Designing a minibinder against PhoU

Our binder covers a mostly helical surface of the phosphate-specific transport system accessory protein PhoU. One end of this surface is rich in hydrophobic side chains, while the other is crowded with arginines and acidic residues. The binder, 89 residues long, lays two helices and their connecting loop across it. Every structure and binding effect we discuss comes from computational prediction, with no laboratory measurement behind it.

Here is the target: MSESVETRSLRDSPATGFDTELRRIRDLILTMGDEVDRAMTRATEGLVDRDVDLCTAVIRDDARINALLVTVREVTFDAIAHAPAPPQLREALGLLHMASELERMGDHCASIAKSGRELANLPPLSSQFDLPQLSEACEVQVRDILGALIARDVDRARTIAARDDRVNRIHHRIVDDLIQLMAEDGDAVFRGTKLIMVAQNFERIGDRVTNLAEDLIFLESGRIEELG

And here is the starting binder: MSAEEQLIEYMRWMIADFGEDLDKYPDEREKTIEYVKETAEAFNKVAKKHGLSLKKLFEELLKRLEFKDEREKKYSKFIIKAIREVLNR

The predicted pose of the binder on its target:
């Protein structure tokens, strides 16, 4: 396969060619974000409605998020092969780190669905816990950070990174209540354990939102410094 | 399933799941280990309420524990060490 010298030279131009690659990486990240949001909503629904098929679909569909991360890695390595200037290299690597965080969030959604599928085959616990409230808090945070990513809104990211951690408080309350139930009722130990695992994965998603916010702040601050 | 069986299954899960976390997220290893220790403390209290020794159940589990490969074995050992530190207090 031969490319024209002009085509090769334009692809090697750091300012215009690499900016196109950065936009592609960013678009893939936003697609990953949409898939994570969808996975979290469906995992919660599968858990709450005890829907084995929906839980199974969430677990299977995690491969889409993983494949998107692979594509981001490939696009990034291809772009770096054109020897970009150091500021462009730093941006590409920062975006790659953000993609890794989104993939980790997808993993957590799949884990929630695994626990939901297991629980759907068992009698429900007699007590309700604040799991729907925890899920809602996580969904709000995920949508907030995705909005900040779309807008490149550093001030919004700072607010998200500094926010009072409602997810962590709800998580601790659920775990404490489940530990008490399991201590009083041995039949609840397995089901309680699975719900603790669910609550832990929601809290891990909240941690990832904070990491994404910090990444956005760092990435945009670095771009401002490079331009100045 | 008895409380004993359920606690053993949870410990097996904890070793595998948090071991995978150590492998996948090396920058969060300390946080993972601290969470494992907090969880082990909580489940030790549950075991005591049911007249069980979590330490004894854990050591019996370890005698039968199998790993799918050397990578899983490597990271599971960190989790096992953390749990032992709690149970030997």
């Amino acid at each position: 396969m031969s490319e024209s010298v002009e085509t090769r030279s334009l692809r090697d131009s750091p300012a215009t060619g690499f900016d196109t690659e950065l936009r592609r990486i960013r678009d893939l990240i936003l697609t990953m974000g949409d898939e994570v949001d969808r996975a979290m909503t469906r995992a919660t629904e599968g858990l709450v409605d005890r829907d084995v098929d929906l839980c199974t679909a969430v677990i299977r569909d995690d491969a889409r998020i993983n494949a998107l991360l692979v594509t981001v890695r490939e696009v990034t390595f291809d772009a770096i092969a054109h020897a970009p200037a150091p500021p462009q290299l730093r941006e590409a690597l920062g975006l790659l780190h953000m993609a890794s965080e989104l993939e980790r969030m997808g993993d957590h959604c799949a884990s929630i669905a695994k626990s939901g599928r297991e629980l759907a085959n068992l009698p429900p616990l007699s007590s309700q816990f604040d799991l729907p409230q925890l899920s809602e808090a996580c969904e709000v945070q995920v949508r907030d950070i995705l909005g900040a990513l779309i807008a490149r809104d550093v001030d919004r990211a700072r607010t998200i990174a500094a926010r009072d951690d409602r997810v962590n408080r709800i998580h601790h309350r659920i775990v404490d209540d489940l530990i008490q139930l399991m201590a009083e009722d041995g039949d609840a130990v397995f089901r309680g354990t699975k719900l603790i695992m669910v609550a832990q994965n929601f809290e891990r998603i909240g941690d990832r939102v904070t990491n994404l916010a910090e990444d956005l702040i760092f990435l945009e601050s670095g771009r401002i410094e490079e331009l100045g | 399933m008895s409380a004993e069986e359920q606690l053993i299954e949870y410990m097996r899960w904890m070793i595998a799941d948090f071991g995978e976390d150590l492998d996948k997220y090396p920058d969060e290893r300390e946080k993972t280990i601290e969470y494992v220790k907090e969880t082990a403390e909580a489940f030790n209290k549950v075991a005591k309420k049911h007249g069980l020794s979590l330490k004894k159940l854990f050591e019996e589990l370890l005698k039968r524990l199998e790993f799918k490969d050397e990578r899983e074995k490597k990271y599971s050992k960190f989790i096992i060490k953390a749990i032992r530190e709690v149970l030997n207090r």

We compare each mutant with the current lead, the best design up to that point, beginning with this one.

1. We begin with Q6A/Y35D. In the binder's first helix, Gln6 rests against target Val189 and Phe190 and hydrogen-bonds to their backbone; in its second, Tyr35 hydrogen-bonds to target Gln200. The predicted effect is weaker binding. The mutant cannot be placed reliably. Both shorter side chains may forfeit hydrogen bonds, but we cannot apportion the blame.

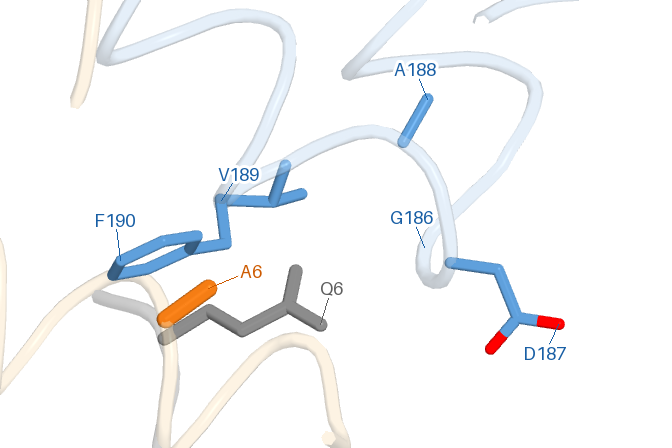
Q6A overlaid on the starting pose, with the old side chain gray, the new one orange, and target residues including Val189 and Phe190 blue. Only one of the repeated predictions is pictured each time, with dashes for its possible hydrogen bonds; only those that persist from model to model count as bonds in the text.

2. F18N changes a first-helix phenylalanine that lies against target Arg204. This binder is predicted to stick about as well as the current lead, which we keep. Asn18 hydrogen-bonds to Arg204, so a polar contact may compensate for the lost packing.

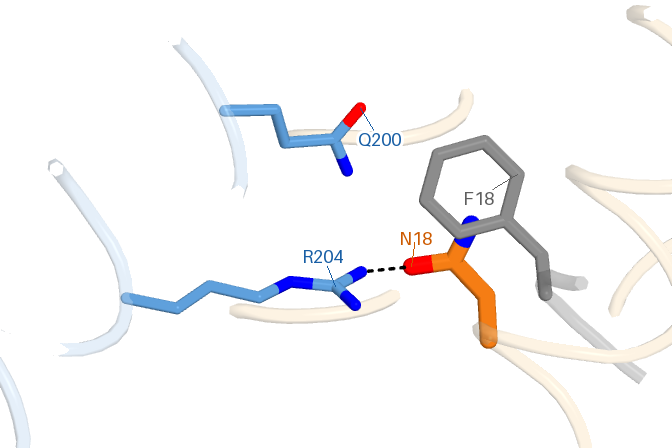
F18N beside target Gln200 and Arg204.

3. F18D/D27E replaces that same ring, along with the binder's loop residue Asp27, which forms a salt bridge with target Arg104. With both applied, binding is expected to weaken. No dependable pose emerges, and this pair alone cannot tell us which mutation matters.

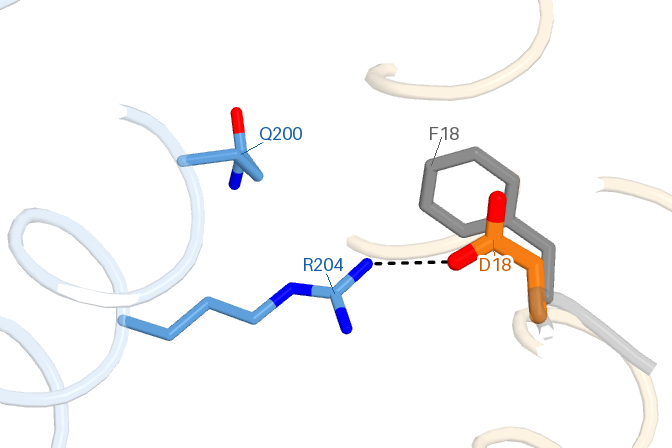
F18D with target Gln200 and Arg204.

4. D17S/F18S alters neighbours that both engage target Arg204, Asp17 through a salt bridge and Phe18 through packing. The computed verdict is that it binds worse. Its placement is uncertain; plausibly, serines offer too little charge and surface to hold the arginine.

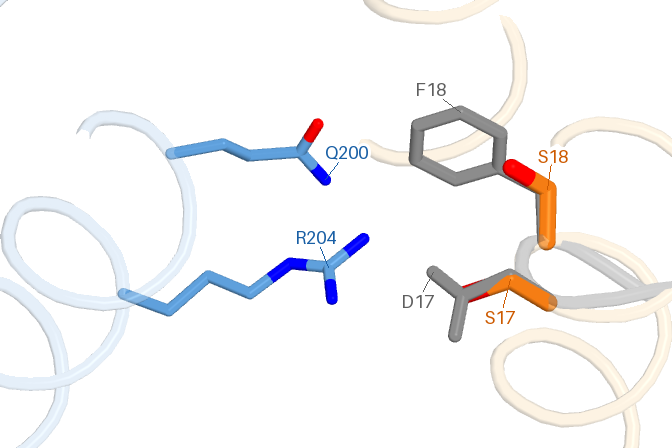
D17S/F18S on the starting pose, near target Gln200 and Arg204.

5. Let's talk about Q6R, at the glutamine that bonds to the backbone of target Val189 and Phe190. It is predicted to hurt binding. We have no trustworthy pose, but arginine is longer and its side chain cannot accept hydrogen bonds as an amide does, which may matter here.

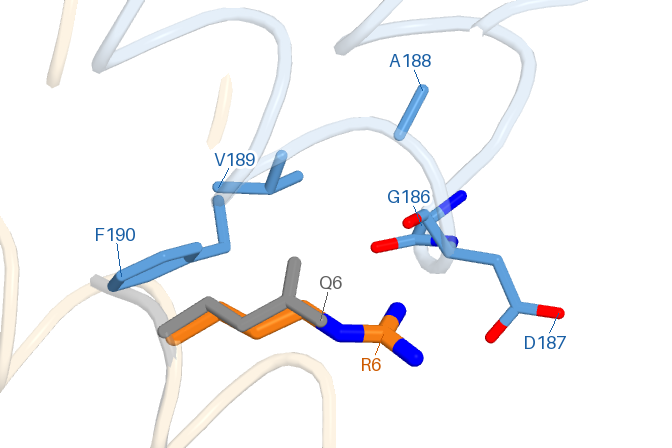
Q6R on the starting pose, alongside target residues Gly186 through Phe190.

6. Now take F18D alone, replacing the ring against target Arg204. The expected effect is weaker binding, with no reliable pose. An acid beside arginine sounds attractive, so the contacts don't explain this. Since the similarly sized asparagine is tolerated, charge may be the trouble, perhaps because the binder's own Asp17 and Asp21 lie nearby.

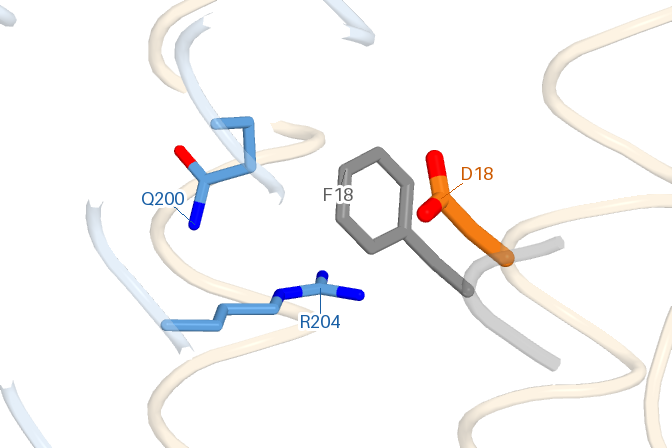
F18D near target Gln200 and Arg204.

7. Q6W returns to the glutamine contacting target Val189 and Phe190. The binder bearing it is modelled to stick less well than the current lead. Its position is unresolved, but the results with arginine and tryptophan suggest that this site prefers glutamine's hydrogen-bonding geometry to extra bulk.

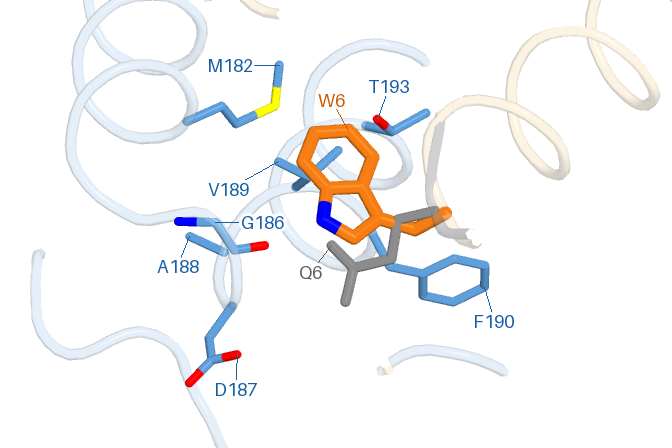
Q6W on the starting pose, among target Met182, Val189, Phe190 and Thr193.

8. F18Y adds a hydroxyl to the ring beside target Arg204. With it applied, binding is predicted to strengthen, and this mutant becomes the current lead. Tyr18 hydrogen-bonds to target Gln200, probably because it keeps a neutral ring while extending a polar tip. Elsewhere, binder Tyr10 gains contact with target Phe190 as Gln6 loses its packing there, and binder Asp27 and Glu28 pick up target Arg208 and His108, respectively.

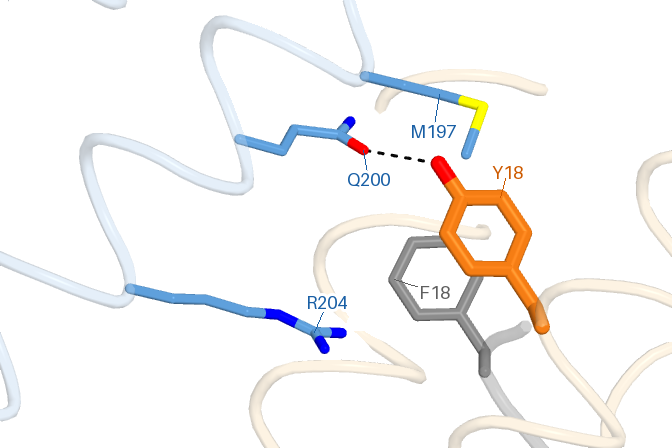
F18Y with target Met197, Gln200 and Arg204.

9. E28D shortens a loop glutamate that hydrogen-bonds to target His108 and pairs with Arg204 and Arg208. The prediction is that it binds much the same, so Glu28 stays. Asp28 loses the histidine contact but retains the salt bridges, suggesting that charge matters more than length.

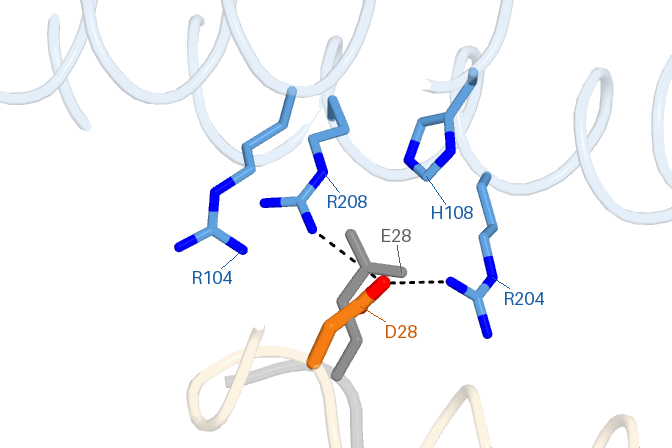
E28D among target Arg104, His108, Arg204 and Arg208.

10. Let's turn to H50S, in the second helix, where histidine hydrogen-bonds to the backbone of target Met182. It hurts predicted binding badly. No convincing pose remains; serine is presumably too short to reach the target at this edge of the interface.

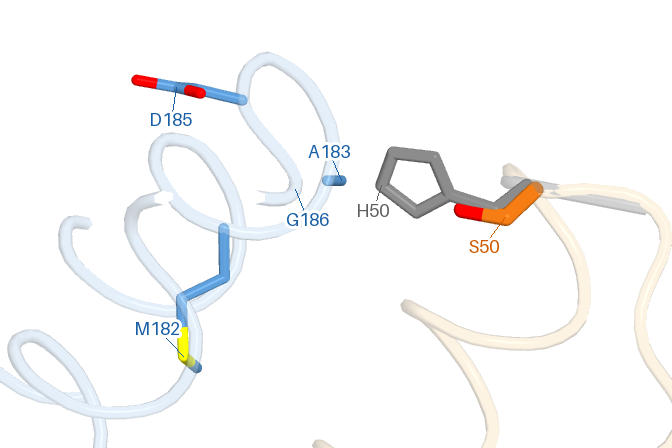
H50S on the earlier pose, near target Met182 and Ala183.

11. Y10I/K31R changes both helices: Tyr10 sits against target Phe190 and Thr193, while Lys31 pairs with target Asp207. The computed effect is much stronger binding, and both mutations join the current lead. Ile10 keeps the same partners, and Arg31 bridges to target Glu203 as well as Asp207. A more compact hydrophobic fit or arginine's broader charged group could help, but neither is tested alone.

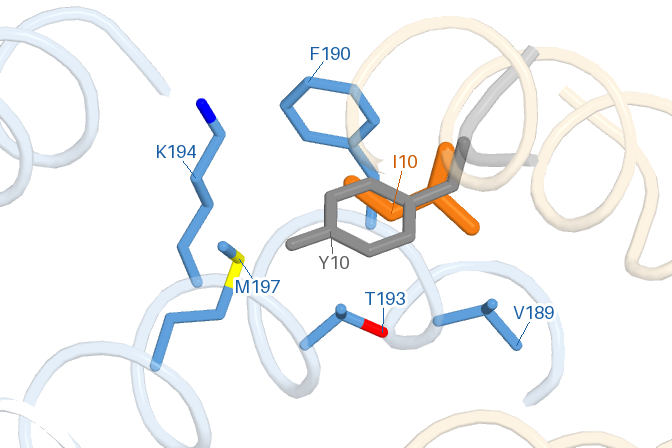
Y10I among target Val189, Phe190, Thr193 and Met197.

12. W13V replaces a first-helix tryptophan that leans on target Lys194 and Met197. This binder is predicted to stick far better than the current lead, and takes its place. Val13 settles against target Phe190, while new salt bridges join binder Asp17 to target Lys194 and binder Glu28 to target Arg104. Removing the bulky ring may free that lysine and let the binder seat better.

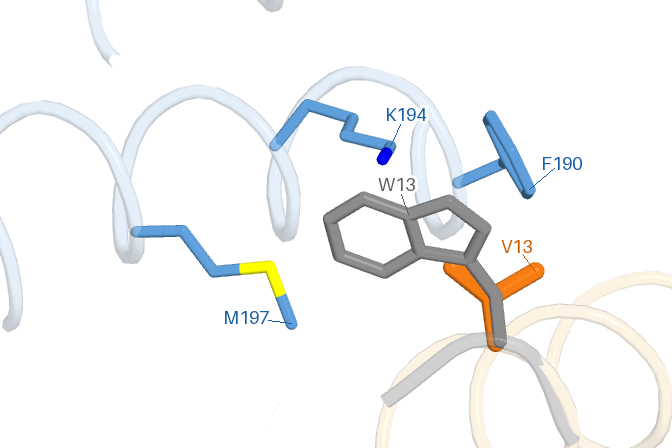
W13V with target Phe190, Lys194 and Met197.

13. Consider E28Y/V46F. Glu28 engages target Arg104, His108, Arg204 and Arg208, and Val46, in the second helix, touches target Met182. With both mutations applied, binding is expected to weaken sharply. The pose is unreliable; lost charge in the loop, crowding near Met182, or both could be responsible.

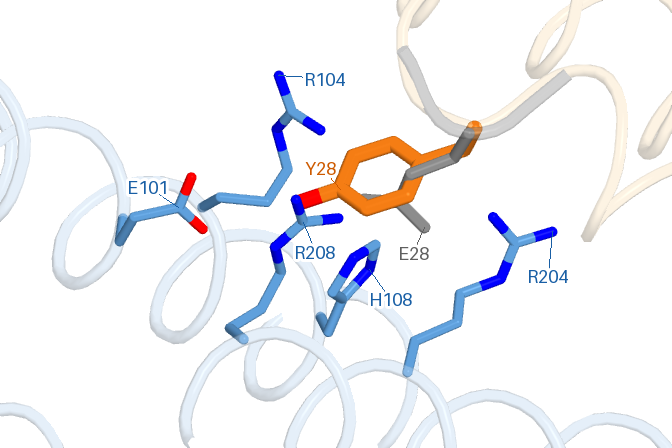
E28Y on the earlier pose, among target Arg104, His108, Arg204 and Arg208.

14. E28G changes only that glutamate, which faces the target's arginines and His108. The modelled result is worse binding. Gly28 merely grazes target Arg204; elsewhere, binder Lys24 gains a salt bridge to target Asp207, and binder His50 loses its packing against target Ala183. Given that aspartate is tolerated, the missing negative charge is the likely cause.

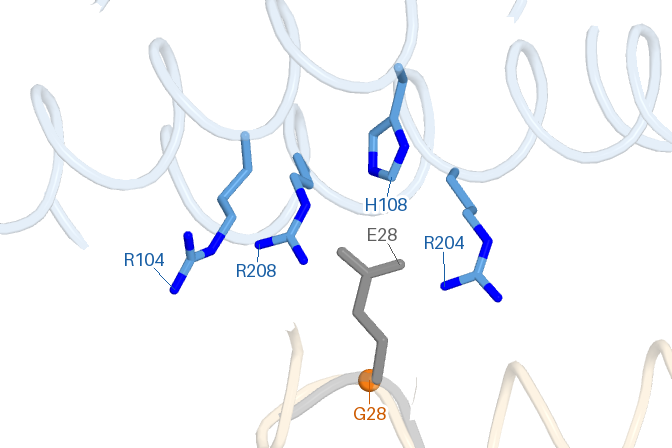
E28G with target Arg104, His108, Arg204 and Arg208.

15. Let's look at R31K/H50M. Arg31 pairs with target Glu203 and Asp207, while His50 bonds to the backbone of target Met182 and Ala183. Predicted binding hardly changes, so the current lead stands. Lys31 only brushes Asp207, Met50 rests on target Val189, and binder Gln6 shifts its hydrogen bonding from target Asp187 to Gly186. New packing may offset the lost polar contacts, though we cannot separate the mutations' effects.

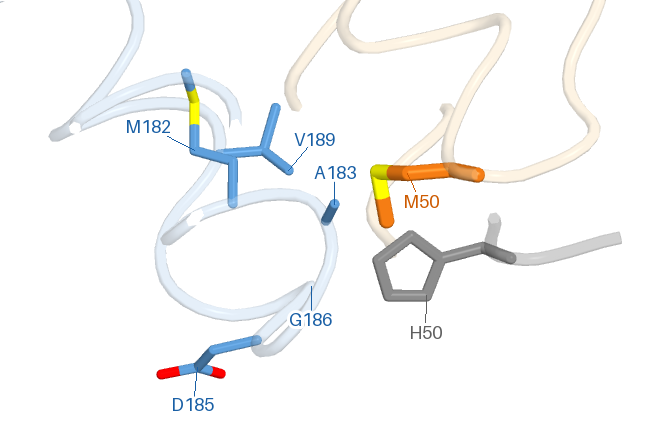
H50M near target Met182, Ala183 and Val189.

The best design overall is mutant 12, which carries Y10I/W13V/F18Y/K31R. Its interface is modelled with confidence, and it is predicted to bind far better than the start.

Its sequence is: MSAEEQLIEIMRVMIADYGEDLDKYPDERERTIEYVKETAEAFNKVAKKHGLSLKKLFEELLKRLEFKDEREKKYSKFIIKAIREVLNR

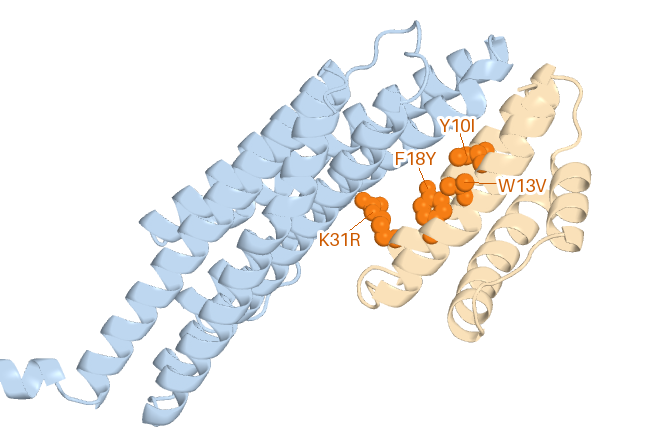
The final complex, with the target pale blue, the binder pale orange, and side chains that differ from the start as orange spheres.

So what does PhoU want from a binder? At the hydrophobic end, the predictions favor glutamine at binder position 6, bonding to the target backbone around Val189, and compact hydrophobic residues at 10 and 13 against target Phe190, with the clearer evidence for Val13. Position 50 seems to need reach, supplied by histidine or perhaps methionine.

Toward the charged end, they favor binder Tyr18 bonding to target Gln200, and an acid at position 28 among the target's arginines. Binder Arg31 complements target Glu203 and Asp207, although lysine is tolerated in one pairing.

The predictions argue against arginine or tryptophan at binder position 6, tryptophan at 13, aspartate at 18, loss of the charge at 28, and serine at 50.